# A helical minibinder against nucleoid-associated protein A3E87_10840

## The starting complex

The target is nucleoid-associated protein A3E87_10840 from Gammaproteobacteria, possibly a single domain of it. The binder is a three-helix minibinder of 91 residues. Every structure and binding outcome described here comes from computational prediction, with no experimental measurement.

Target sequence: MPSNDQLNNLMTKAKEMQDQMKSIQSKIANIKVTGEAGGGLVKVIMKGNHSVESVEISPTLMGEEPDMLEDLVAAAINSAAAKVEKQTKEEMLQLAKDMNLPENFGM

Starting design: SSESVEKRKKIAADQVKRLKKEVEEKLDELGITDDETLEKAERLVEAFEDFMKIAAEIDDDDDGIEEFFEHMQSYLDRLIDAQEEFIKAAQ

Binder helix 3 lies along the target's methionine-rich N-terminal helix and also meets its C-terminal helix, around M92 and A96. Binder helices 1 and 2 hold the target's tail, L101 to M107. The interface is mostly nonpolar, with scattered hydrogen bonds and a salt bridge.

Each candidate is built on the best design so far, the incumbent, and compared with it.

## The binder's loop and neighboring helices

The first candidate, I58F/M72L, ranks higher and becomes the incumbent. In the binder's loop, I58 rests against target A96, while the larger F58 also reaches target L93 and K97. On helix 3, L72 keeps methionine's contact with target L101 but trades M99 for M21. Broader nonpolar cover and a less flexible side chain could each help, but their contributions cannot be separated.

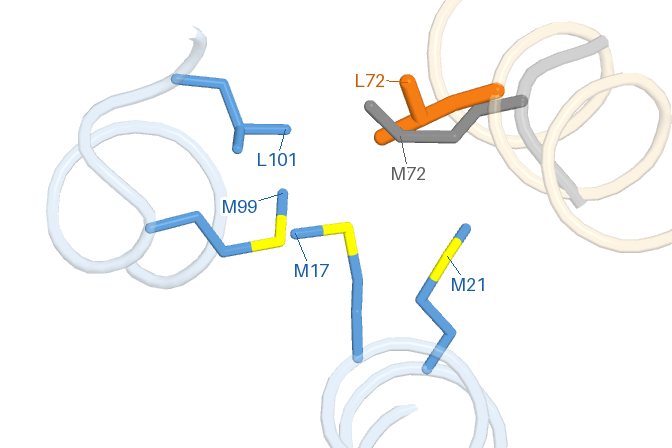
M72L is shown with target M17, M21, M99 and L101, with the old side chain gray, the new one orange and target residues blue. Here and below, any dashes link polar atoms that lie close in one sampled model; the text counts only contacts that most of the models share.

F58Y ranks about the same and is not kept. Tyrosine only grazes target L93 and A96 and loses K97, suggesting that a close fit of this ring is not essential.

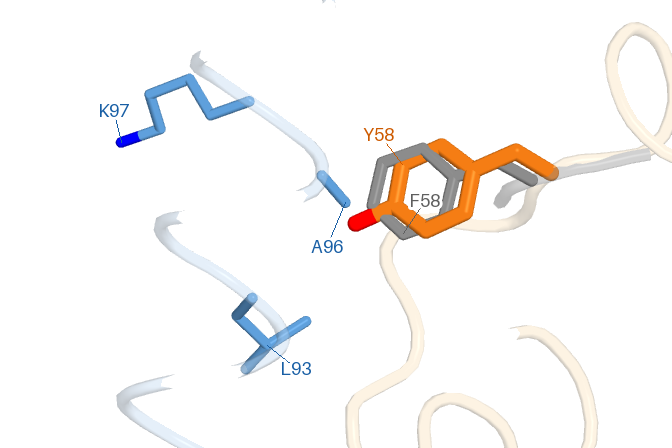
F58Y is shown with target L93, A96 and K97.

With A12L/D60E, the design ranks far lower. A12 on helix 1 sits against target P102, whereas leucine finds no lasting partner. In the loop, D60 brushes target L93 and K97, and glutamate brushes only L93. The binder settles differently, and helix 1 loses further contacts with target P102 and M107, including the hydrogen bond from binder Q15. Leucine may crowd the tail, though D60E could also contribute.

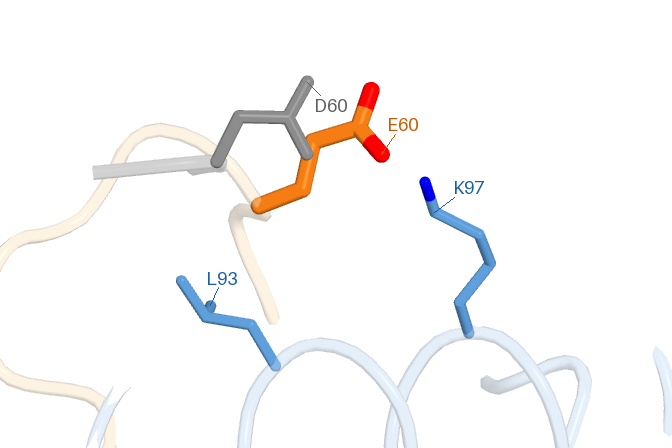
D60E is shown with target L93 and K97.

## Near the termini of the binder

F86N ranks far lower, and the complex can no longer be predicted reliably. F86, late in helix 3, only skims target L7, which does little to explain so large a drop. The ring may support the binder's own core, a role that suits small, polar asparagine poorly.

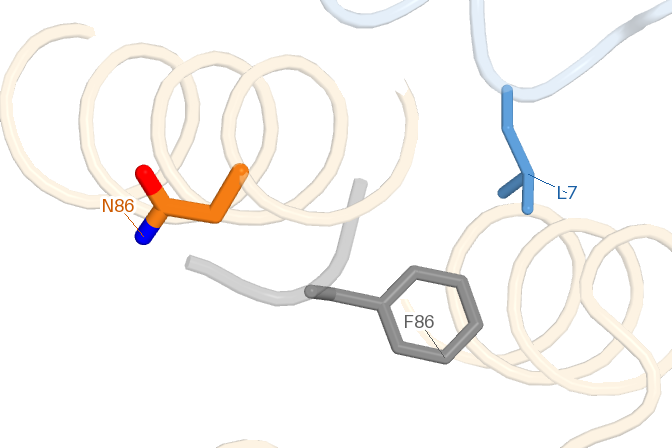
F86N is shown near target L7, with the variant overlaid on the earlier design's pose.

Q83L ranks higher and is carried forward, making I58F/M72L/Q83L the incumbent. Both glutamine and leucine lie against target L10 and M11 from helix 3, so the likely gain is chemical: a hydrocarbon replaces a polar amide on a greasy surface. Elsewhere, binder E22, M52 and D62 pick up target L7, F105 and L93 respectively, while binder L19 loses target L10.

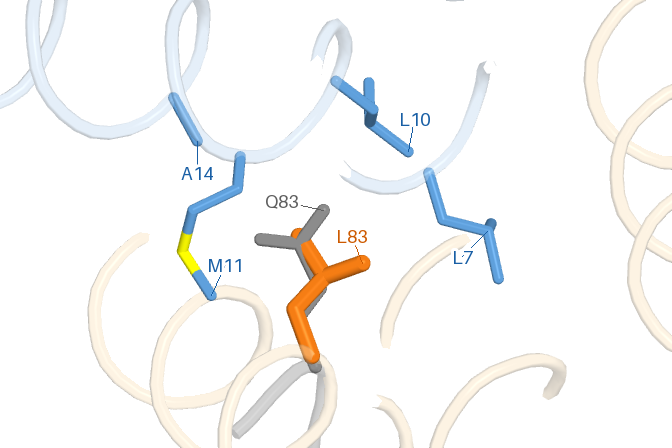
Q83L is shown with target L7, L10, M11 and A14.

A90I leaves the ranking essentially unchanged and is set aside. Alanine at the tip of helix 3 has no regular partner, and isoleucine just reaches target N4 and L7, apparently too lightly to matter.

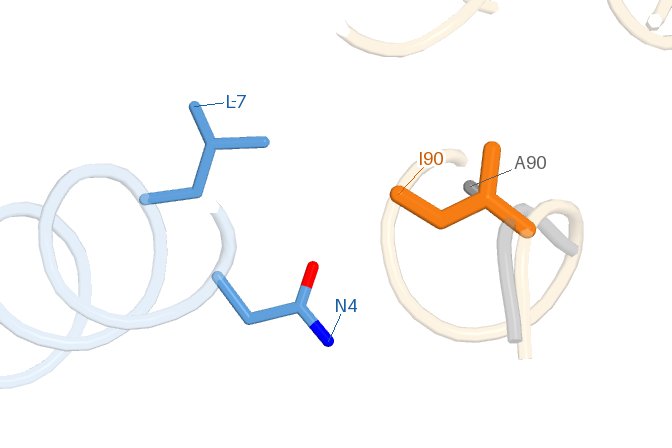
A90I is shown with target N4 and L7.

K10R also ranks level with the incumbent and is not retained. Neither side chain engages the target steadily from this helix 1 position, and the positive charge is preserved.

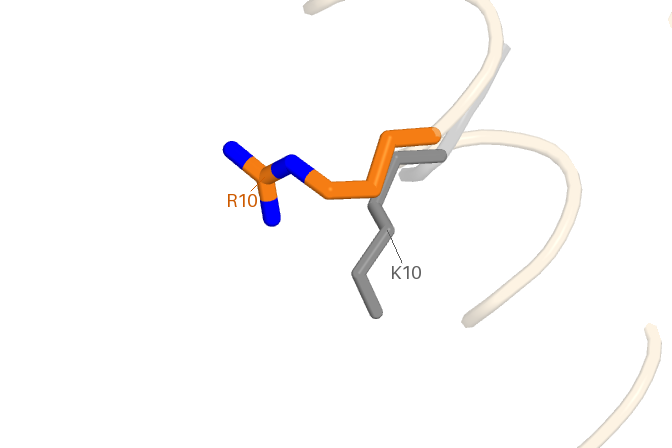
K10R is shown, with no target residue close enough to be drawn.

For I87K, the rank is about the same, and isoleucine stays. I87 on helix 3 covers target L7 and M11, while lysine only brushes target N8. The salt bridge between binder D63 and target K89 also disappears. The contacts do not explain why these losses cost so little.

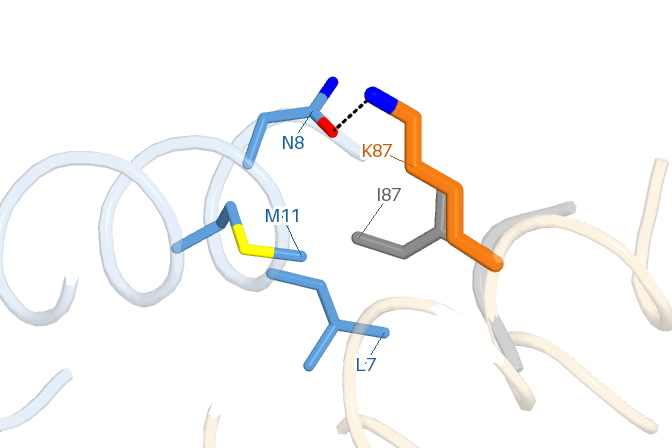
I87K is shown with target L7, N8 and M11.

## The faces of helices 1 and 3

L19Q/F69L ranks far lower. On helix 3, F69 spans both target helices, touching M21, M92, L95, A96 and M99, but leucine retains only M21 and M92. On helix 1, L19 lightly touches target L7, L10 and M107, and glutamine keeps only L7. Binder R18 and E22 also lose target M107 and L7, respectively. Underfilling the pocket at 69 is a plausible cause, as is placing an amide among nonpolar neighbors at 19; neither change is tested alone.

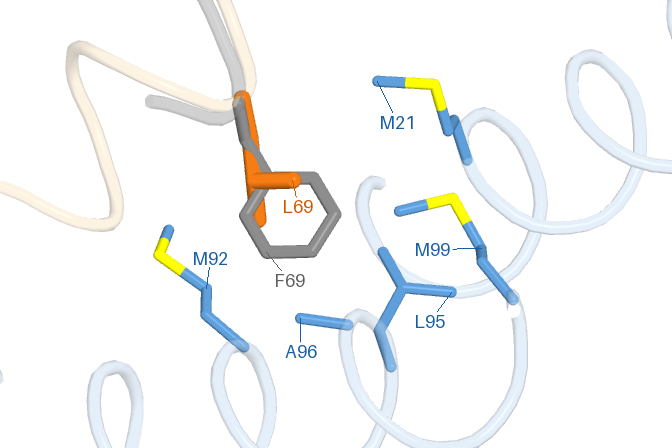
F69L is shown with target M21, M92, L95, A96 and M99.

K7R/Q15N makes no real difference to the rank and is dropped. On helix 1, arginine forms a salt bridge with target E103 that lysine does not. The shorter N15 keeps glutamine's hydrogen bond to the target M107 backbone but gives up its packing against G106 and M107. The effects may cancel, or both may be small.

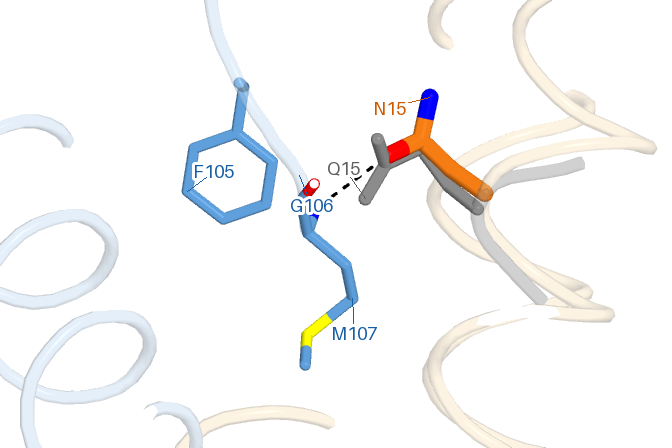
Q15N is shown with target F105, G106 and M107.

The ranking holds steady with V23N, which is not adopted. Valine on helix 1 makes no persistent contact, and asparagine merely grazes target L7, consistent with a peripheral position.

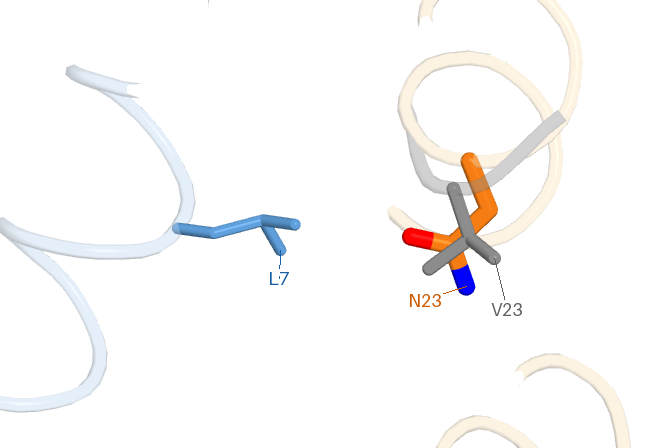
V23N is shown with target L7.

Q73M ranks alongside the incumbent without replacing it. Glutamine on helix 3 leans on target M21 and hydrogen-bonds to Q25. Methionine touches both without that bond, so nonpolar contact may make up for the polar one.

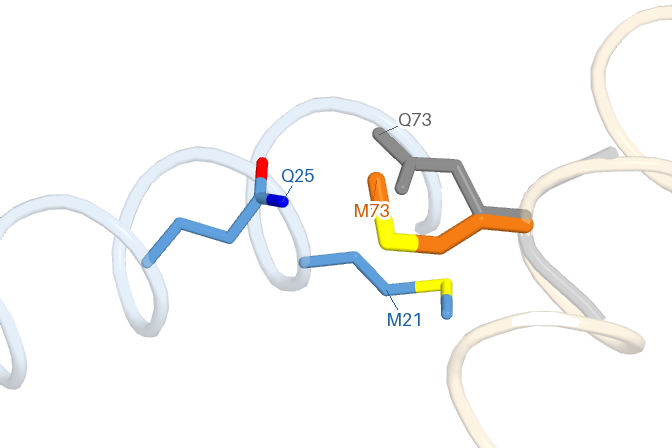
Q73M is shown with target M21 and Q25.

E84Y likewise ranks about the same and is left behind. Glutamate on helix 3 contacts target M11 and pairs with K15, while tyrosine has only a faint contact with M11. The salt bridge appears dispensable, perhaps because water competes for the charges.

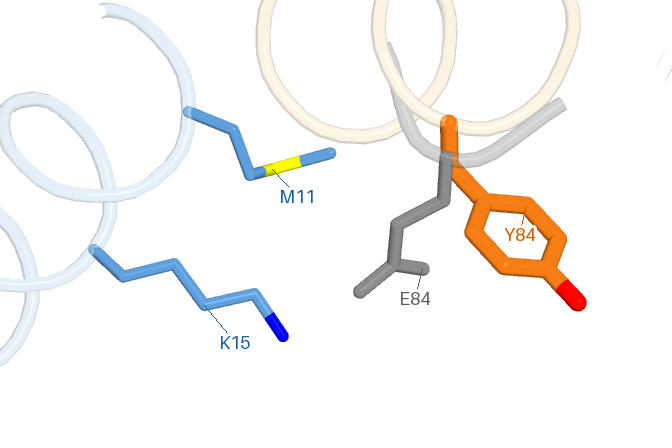
E84Y is shown with target M11 and K15.

## Around the target's C-terminal helix and tail

A55Q ranks lower. Alanine on helix 2 meets target L101, as does glutamine, while binder E22 loses target L7 and binder K26 gains a hydrogen bond to target N4. A longer, polar side chain probably fits poorly in this nonpolar spot beside the tail.

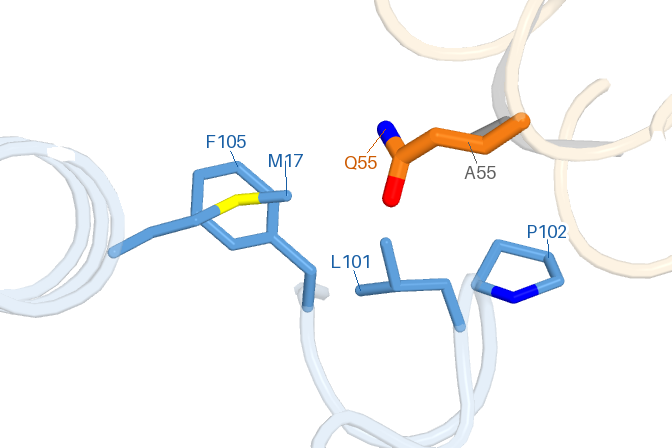
A55Q is shown with target M17, L101, P102 and F105.

Q15H produces no clear movement in rank, so glutamine remains. Histidine moves the hydrogen bond from the backbone of target M107 to that of P102, and lies against P102 and G106. Glutamine, asparagine and histidine all bond to the tail's backbone from here, which may explain why both substitutions are tolerated.

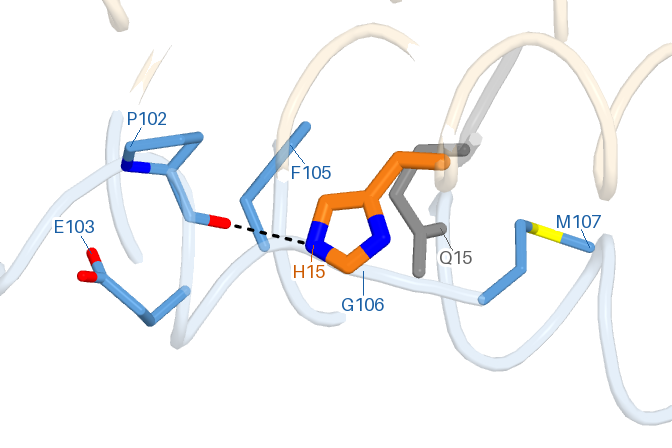
Q15H is shown with target P102, E103, F105, G106 and M107.

F58M ranks on a par with the incumbent and is not taken up. By now F58 rests only on target A96, and methionine does the same. Together with the tyrosine result, this suggests that the loop accepts various bulky side chains and does not need a ring.

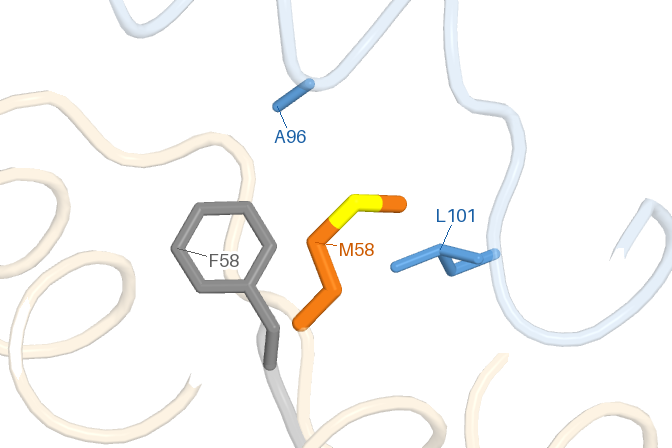
F58M is shown with target A96 and L101.

## The final complex

The best design overall is I58F/M72L/Q83L. It ranks far higher than the start, and its interface is predicted with confidence.

Final design: SSESVEKRKKIAADQVKRLKKEVEEKLDELGITDDETLEKAERLVEAFEDFMKIAAEFDDDDDGIEEFFEHLQSYLDRLIDALEEFIKAAQ

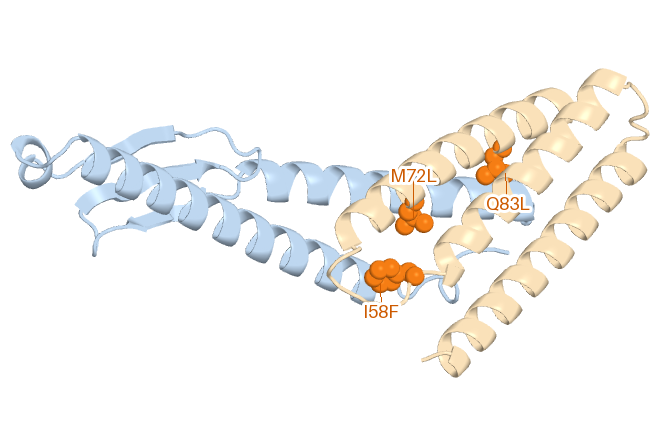
The whole final complex is shown with the target pale blue, the binder pale orange and the side chains that differ from the start as orange spheres.

## What this target wants

The predictions favor a continuous nonpolar stripe along binder helix 3. F69 bridges the target's helices, L72 meets target M21 and L101, and L76 and I80 cover the area around target A14. Leucine at binder 83, against target L10 and M11, is the one improvement traced to a single change. A bulky, largely nonpolar residue at binder 58 covers target A96.

For the target's tail, the predictions favor binder F48, F51, M52 and L79 around target F105, a small alanine at binder 55 beside target L101, and a side chain at binder 15 that can hydrogen-bond to the backbone. The F105 contacts are seen in the models but never varied.

The predictions argue against asparagine in place of binder F86, glutamine at 55, and the pairs A12L/D60E and L19Q/F69L. Extra light contacts at the rim bring no predicted gain, and binder positions 10, 23, 73, 84, 87 and 90 each tolerate the alternative tried.